The target is adenosylmethionine decarboxylase from Zavarzinia.

Target sequence: MNDQFRPSLHLLADFWDGGPLDDVALMERALVEATAACGARLLHLKLHDFGAGGGITGFALLAESHISAHSWPELGLLAVDVFVCGQSEADKALAVFRRLYRPARESVIRALRGMDPA

Starting minibinder: GHGRRKLSREEREELERELDEAIKEDDEAMIEMGIRLLDVAREIERGGENADKDDARFVLRLLEKGIREHPDPEAPPMDVFRYVAERLRRILRR

Predicted structure:
Amino acid sequence: MNDQFRPSLHLLADFWDGGPLDDVALMERALVEATAACGARLLHLKLHDFGAGGGITGFALLAESHISAHSWPELGLLAVDVFVCGQSEADKALAVFRRLYRPARESVIRALRGMDPA
Amino acid sequence: GHGRRKLSREEREELERELDEAIKEDDEAMIEMGIRLLDVAREIERGGENADKDDARFVLRLLEKGIREHPDPEAPPMDVFRYVAERLRRILRR
Repeated sequence: MNDQFRPSLHLLADFWDGGPLDDVALMERALVEATAACGARLLHLKLHDFGAGGGITGFALLAESHISAHSWPELGLLAVDVFVCGQSEADKALAVFRRLYRPARESVIRALRGMDPA
Repeated sequence: GHGRRKLSREEREELERELDEAIKEDDEAMIEMGIRLLDVAREIERGGENADKDDARFVLRLLEKGIREHPDPEAPPMDVFRYVAERLRRILRR
């Protein structure tokens, strides 16, 4: 991709009433598997477990992008942020979270990044 | 669990068989194997200062075998294997 720019896709997904939302091993699995599913190169992964009924925050640093997730067990909410090249790759990453968390409801915002306004 | 910080000989043999089967199958199987080994690495890490370094070396060798035997070093499962391998290397540096 050194001589042509392609816009990146940013998915902002809210997944409601899936679970378990306080399982740090599940979120780690989801981030690792989502990175593999979208074909991105994983550079670093950090998770923070707030404990005691709190949520978990995870961030996967990718070569040209990222995938992150934050859970609020008290709300039944998992917020997932997928920023990768190519829409089909982003959808593959998000599908991992759907499969693993099995939410009852979702909303997804899709945004293209890098669209030159001129 | 708490009492499962050391892998038995039977458990080691099962992990070896699972890896060999995944290598023969496909990348989806290799991703699942990488996730399986991530779970084992997390169990070893629960030992903290007392994490079993022989188990960590054993699991690291499995990950290295998977990387070595896969025809494409940039295939998606290889990032999973490398991620888990680095977790085990951190245990070994403690």

All the structures and binding effects described here are inferred by computation, and none has been observed experimentally.

## Step 1: Ile35→Tyr

Ile35, on the binder's second helix, rests against the target's Arg29 and Val32. Replacing it with tyrosine is predicted to destabilize the complex severely. The variant has no reliable docked position, so its contacts cannot be read. Probably the two helices pass too close here to admit an aromatic ring. The starting design remains the baseline.

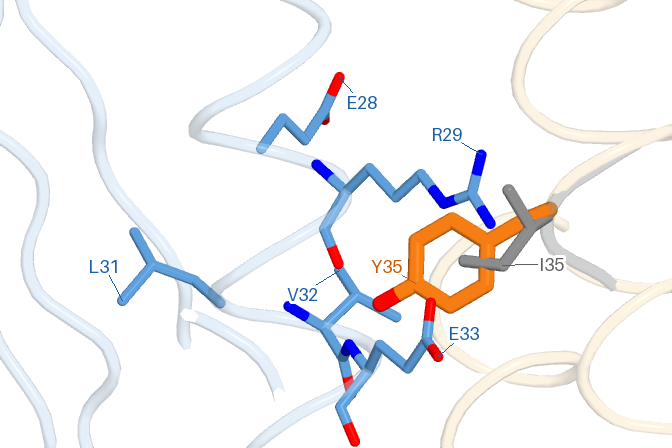
Ile35→Tyr overlaid on the earlier design's pose near target Arg29, Val32 and Glu33, with the old side chain gray, the new one orange and target residues blue. Dashes in these pictures mark polar contacts in a single prediction; the text goes by what most predictions agree on, which may be fewer bonds.

## Step 2: Arg42→Trp

Farther along that helix, binder Arg42 lies against target Ala25 and forms a salt bridge with Glu28. With tryptophan in its place, the design is predicted to bind worse, and the replacement is dropped. No convincing binding arrangement emerges. An indole cannot supply the positive charge, and it may fit less easily than a flexible arginine.

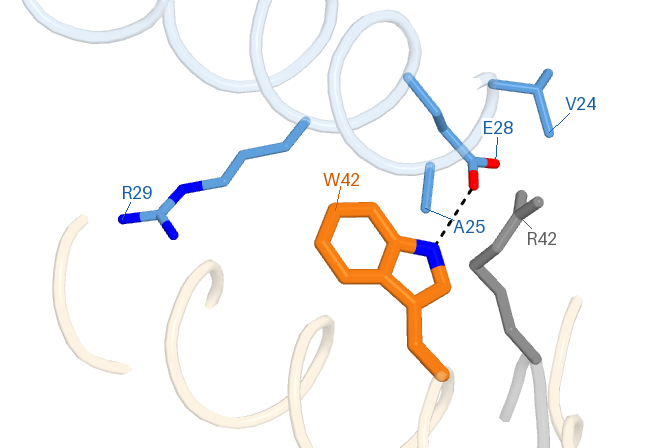
Arg42→Trp beside target Val24, Ala25, Glu28 and Arg29.

## Step 3: Asp79→Tyr

Asp79, on the binder's fourth helix, leans on target Arg41 and pairs with its charge. Tyrosine leaves predicted binding about the same, so the baseline stands. The ring spreads across target Arg41, Leu42 and Leu43. Meanwhile binder Pro76 leaves target Ala36, and binder Arg82 no longer sits near the like charge of Arg41. These gains and losses may simply cancel.

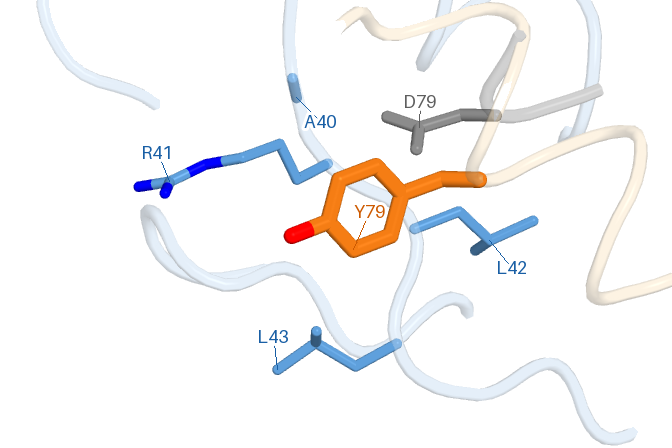
Asp79→Tyr with target Ala40, Arg41, Leu42 and Leu43.

## Step 4: Tyr83→Arg

Binder Tyr83, also on the fourth helix, hydrogen-bonds to target Glu28 and nestles against Glu28, Val32, Leu42 and Leu45. Arginine is expected to hurt badly and is not kept. The binder's placement becomes uncertain. Although arginine could in principle pair with Glu28, its charged tip is probably a poor substitute for a ring among these hydrophobic side chains.

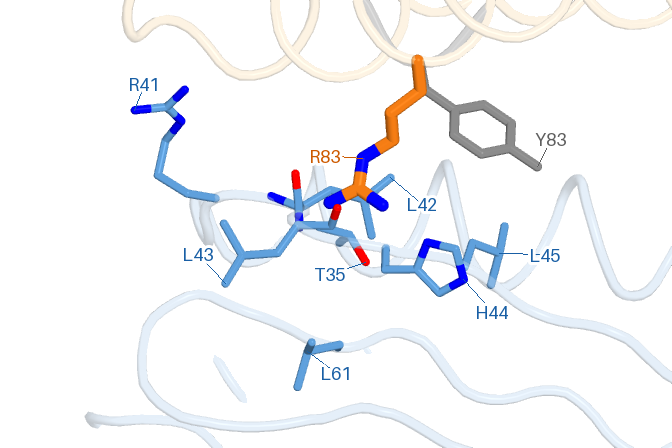
Tyr83→Arg overlaid on the earlier design's pose, near target Thr35, Leu42, Leu45 and Leu61.

## Step 5: Pro76→Trp

Pro76, early in the binder's fourth helix, touches target Ala36 and Gly39. The modelled interface deteriorates sharply with tryptophan, and proline stays. No dependable pose is left to inspect. Such small target residues allow a close approach, which a bulky indole may obstruct, and losing proline's backbone constraint could also matter.

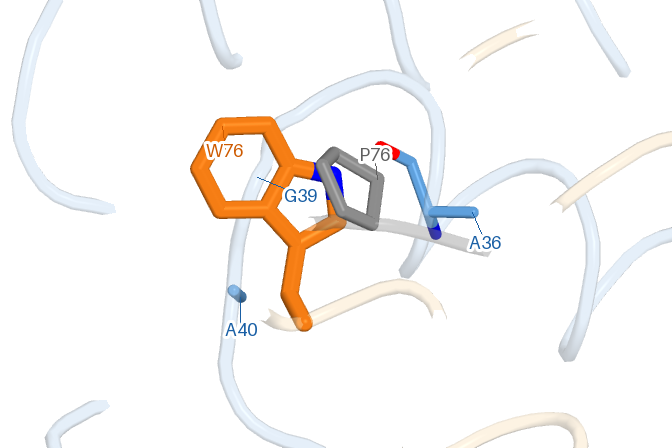
Pro76→Trp next to target Ala36, Gly39 and Ala40.

## Step 6: Glu32→Asp

Binder Glu32, on the second helix, has no consistent contact with the target. Shortening it to aspartate makes little difference to predicted binding, and glutamate is retained. The new carboxylate lies near target Glu33, an unfavorable pairing of like charges. Its apparent cost is negligible, perhaps because water screens the two groups.

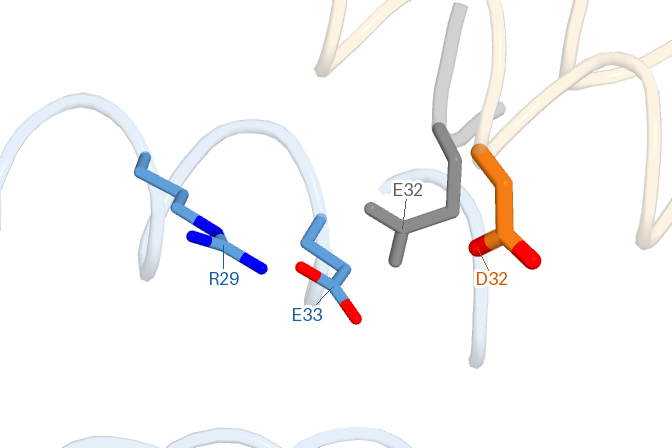
Glu32→Asp near target Arg29 and Glu33.

## Step 7: Arg87→Glu

Arg87, on the binder's fourth helix, forms a salt bridge with target Glu28. Reversing its charge is expected neither to help nor to hurt appreciably, and the baseline is unchanged. Glu87 now puts a negative charge near Glu28, and binder Arg42 loses its packing against target Ala25. The contacts do not explain this tolerance, but the Arg87 bridge appears dispensable.

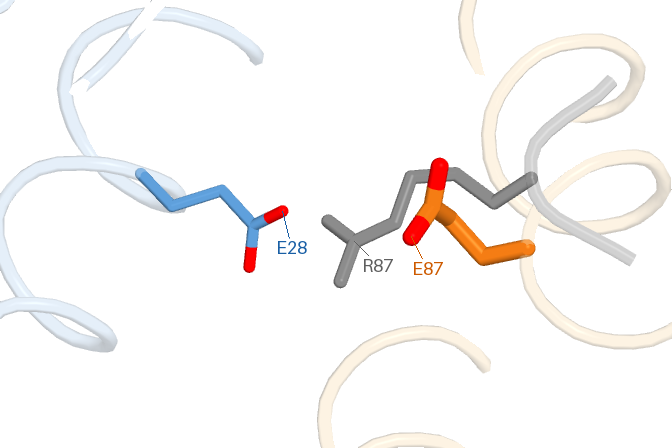
Arg87→Glu opposite target Glu28.

## Step 8: Leu38→Phe

Leu38, on the binder's second helix, sits against target Glu28. Phenylalanine is predicted to diminish binding greatly, so leucine stays. The variant fails to settle into a credible docking arrangement. Both residues are hydrophobic, which points to shape as the likely problem: the broad, rigid ring may not fit the space that leucine occupies.

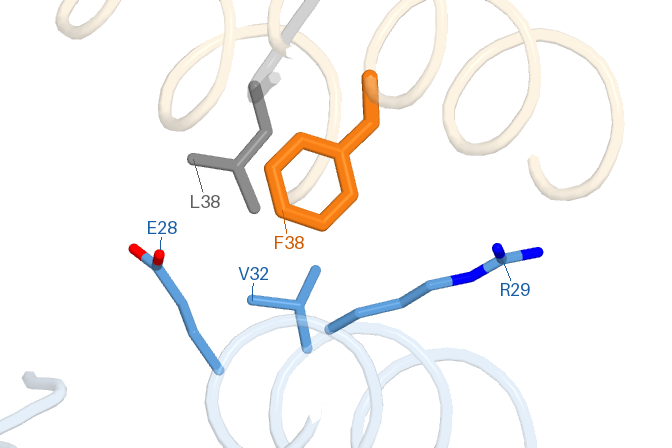
Leu38→Phe facing target Glu28, Arg29 and Val32.

## Step 9: Asp79→Thr

Binder Asp79, still salt-bridged to target Arg41 and pressed against it, now becomes threonine. This is predicted to stabilize the complex substantially, and the variant becomes the baseline.

Thr79 gives up Arg41 and settles against target Thr35 and Ala36. Binder Arg42 gains a hydrogen bond to the backbone of target Ala25, while the binder's Ile31 and Ile35 lose their contacts with target Ala36 and Val32, respectively. A compact, uncharged side chain probably seats better on this helical surface. Binder Arg82 also moves clear of target Arg41, but that happened with Tyr79 too, so it is unlikely to explain the gain alone.

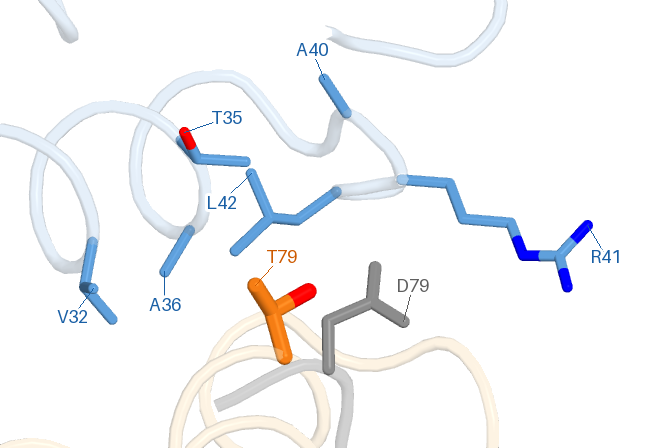
Asp79→Thr among target Thr35, Ala36, Arg41 and Leu42.

## Step 10: Arg42→Trp

In the Thr79 baseline, binder Arg42 packs against target Ala25, hydrogen-bonds to its backbone and bridges to Glu28. Tryptophan is again predicted to bind worse and is set aside.

This time the ring can be placed, on target Val24 and Ala25. Binder Ile31 regains target Ala36, Ile35 reaches target Glu33, and Thr79 exchanges its contact with target Thr35 for a hydrogen bond to the Leu42 backbone. These additions apparently fail to repay the loss of arginine's polar interactions.

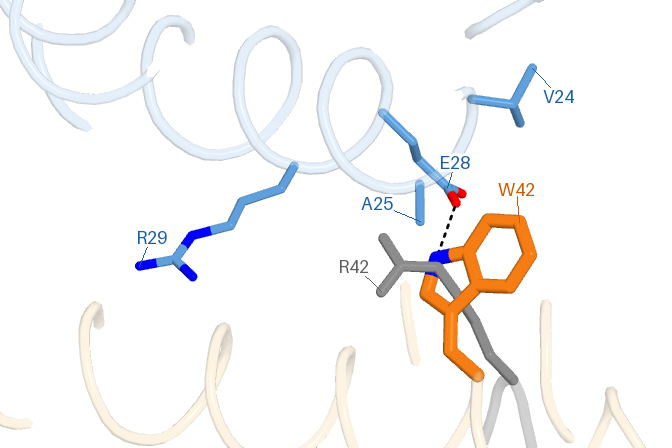
Arg42→Trp in the Thr79 design, with target Val24, Ala25, Glu28 and Arg29.

## Step 11: Arg42→Phe

The same binder arginine, engaged with target Ala25 and Glu28, is replaced by phenylalanine. A steep loss of binding is predicted, so Arg42 remains. The complex has no well-defined arrangement. Phenylalanine offers neither a charge nor a hydrogen-bond donor, and together with the tryptophan results this suggests that the site favors a flexible, positive side chain over a ring.

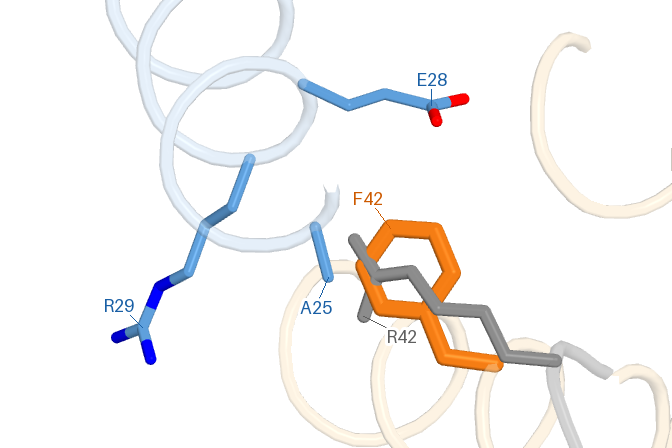
Arg42→Phe beside target Ala25, Glu28 and Arg29.

## Step 12: Tyr83→His

Binder Tyr83 still combines its hydrogen bond to target Glu28 with packing on Glu28, Val32, Leu42 and Leu45. With histidine the modelled interface deteriorates, and tyrosine is kept.

His83 preserves the hydrogen bond and the hydrophobic partners but no longer packs against Glu28. Binder Arg42 loses its hydrogen bond to the target backbone, and target Arg41 gains both a salt bridge with binder Glu74 and an unfavorable neighbor in binder Arg82. The smaller, more polar ring probably covers this patch less well.

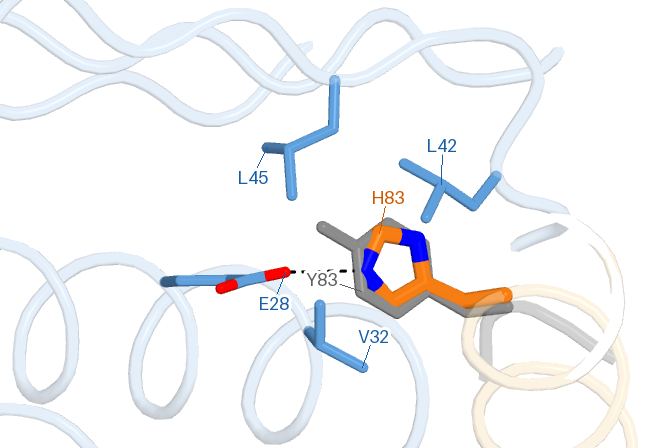
Tyr83→His against target Glu28, Val32, Leu42 and Leu45.

## Step 13: Ile35→Gly

In the current baseline, binder Ile35 rests only on target Arg29. Removing its side chain is predicted to boost binding strongly, and Gly35 joins Thr79 in the new baseline.

The glycine merely grazes target Arg29 and Glu33, but binder Ile31 recovers target Ala36, and binder Glu32 now packs against target Arg99 and forms a salt bridge with it. Binder Arg42 loses its backbone hydrogen bond, Pro76 leaves target Ala36, and Thr79 leaves target Thr35. Glycine usually costs a helix some stability, but here it probably makes room for neighboring residues to reach the target.

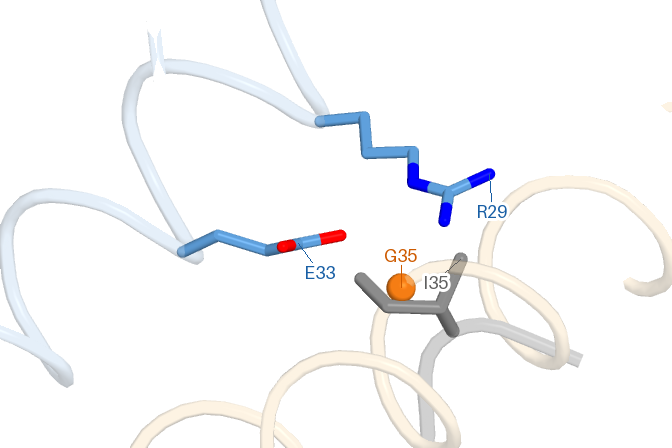
Ile35→Gly opposite target Arg29 and Glu33.

## Step 14: Leu38→Ile

Binder Leu38 now lies against both Glu28 and Arg29 of the target. Its isomer isoleucine is expected to hurt and is not adopted. Ile38 keeps Glu28 but trades Arg29 for Val32. Branching closer to the backbone probably puts the bulk in a less useful place, which agrees with the sensitivity to shape suggested by phenylalanine.

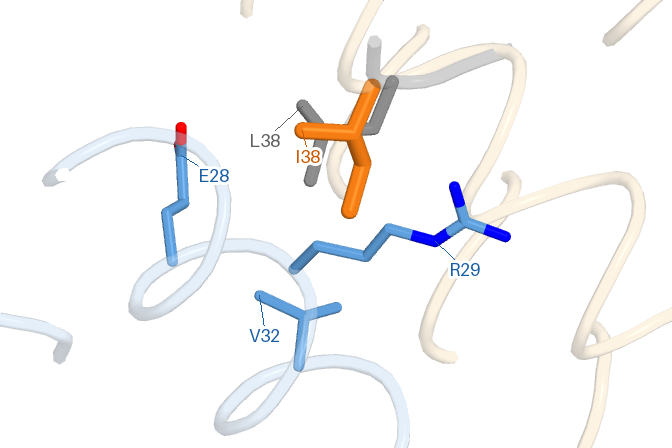
Leu38→Ile facing target Glu28, Arg29 and Val32.

## Step 15: Gly35→Ala

Binder Gly35 only brushes target Arg29 and Glu33, and alanine adds a single methyl group. The variant is predicted to bind far worse, so glycine stays.

Ala35 presses on Arg29. Binder Pro76 regains target Ala36, but Ile31, Glu32 and Leu38 lose their packing against target Ala36, Arg99 and Arg29, respectively. Even a methyl seems enough to prop the helices apart, consistent with isoleucine and tyrosine also being less favorable here.

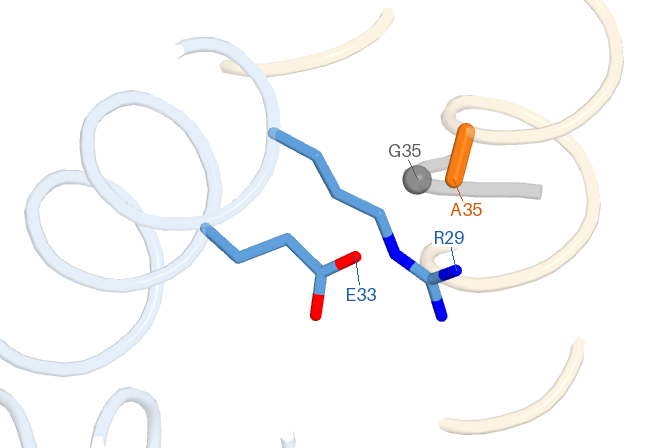
Gly35→Ala opposite target Arg29 and Glu33.

## Step 16: Asp39→Gln

Asp39, on the binder's second helix, forms a salt bridge with target Arg29. Predicted binding holds roughly steady with glutamine, and the baseline keeps aspartate. Gln39 hydrogen-bonds to Arg29 and lies against it. A neutral polar partner thus seems able to serve this arginine about as well as a charged one.

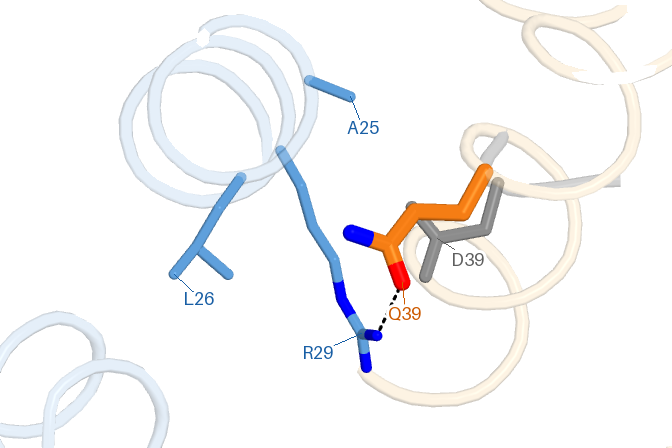
Asp39→Gln near target Ala25, Leu26 and Arg29.

## Step 17: Thr79→Val

Binder Thr79, now resting on target Ala36, is replaced by valine, which has a methyl in place of the hydroxyl. The modelled interface is essentially unchanged, and threonine is carried forward. Val79 makes the same contact with Ala36. Threonine's earlier advantage therefore probably comes from its compact, branched, uncharged form, with little owed to the hydroxyl.

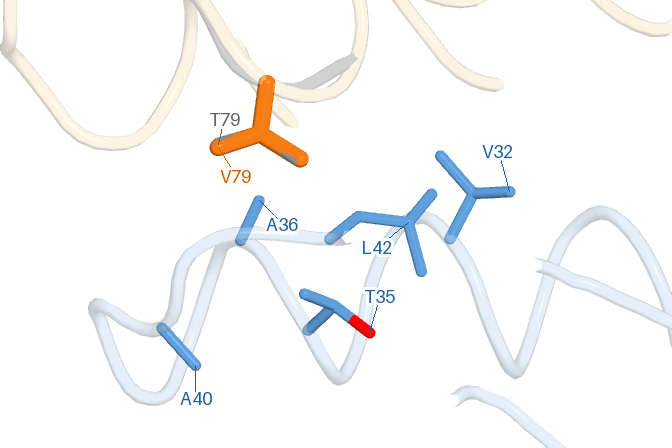
Thr79→Val among target Val32, Thr35, Ala36 and Leu42.

## Step 18: Asp39→Trp

Binder Asp39, paired with target Arg29, is exchanged for tryptophan. This is predicted to destabilize the complex markedly, and aspartate remains. Trp39 finds no lasting contact with the target. Unlike aspartate and glutamine, it has no side-chain oxygen to accept a hydrogen bond from Arg29, and its bulk may be an added liability.

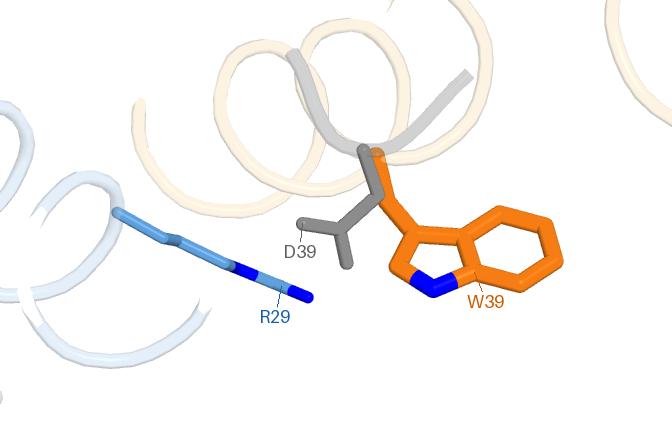
Asp39→Trp beside target Arg29.

## The resulting design

The best design overall carries Asp79→Thr and Ile35→Gly. It is predicted to bind far better than the starting design, and its interface is modelled with confidence.

Final sequence: GHGRRKLSREEREELERELDEAIKEDDEAMIEMGGRLLDVAREIERGGENADKDDARFVLRLLEKGIREHPDPEAPPMTVFRYVAERLRRILRR

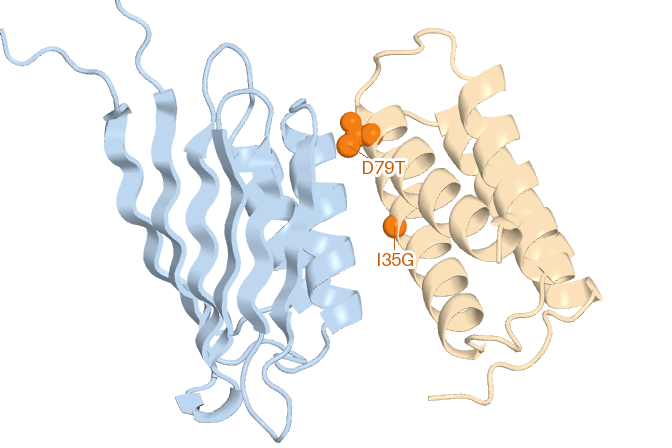
The whole final complex, with the target pale blue, the binder pale orange and the side chains that differ from the start as orange spheres.

## What this target wants

The predictions favor a binder whose second and fourth helices fit closely against the target helix bearing Glu28, Arg29, Val32 and Ala36. Binder position 83 does best with tyrosine, which hydrogen-bonds to target Glu28 while covering Val32, Leu42 and Leu45. Position 38 prefers leucine against target Glu28 and Arg29, and position 42 prefers arginine bridging to Glu28. Binder Ile31 and Val80 add packing on target Ala36 and Val32, though neither was varied.

Both predicted gains come from compact residues: glycine at binder position 35, and threonine at 79, where valine serves about equally. Position 39 favors a polar partner for target Arg29, either aspartate or glutamine. Binder Glu32 pairs with target Arg99 in the final model, but it was varied only before that contact formed. The Arg87 salt bridge appeared dispensable in the starting design.

The predictions argue against any side chain at binder position 35, against the aromatic replacements tried at 38, 39, 42 and 76, against isoleucine at 38, and against histidine or arginine at 83. They favor leaving room for the helices to meet over adding bulk between them.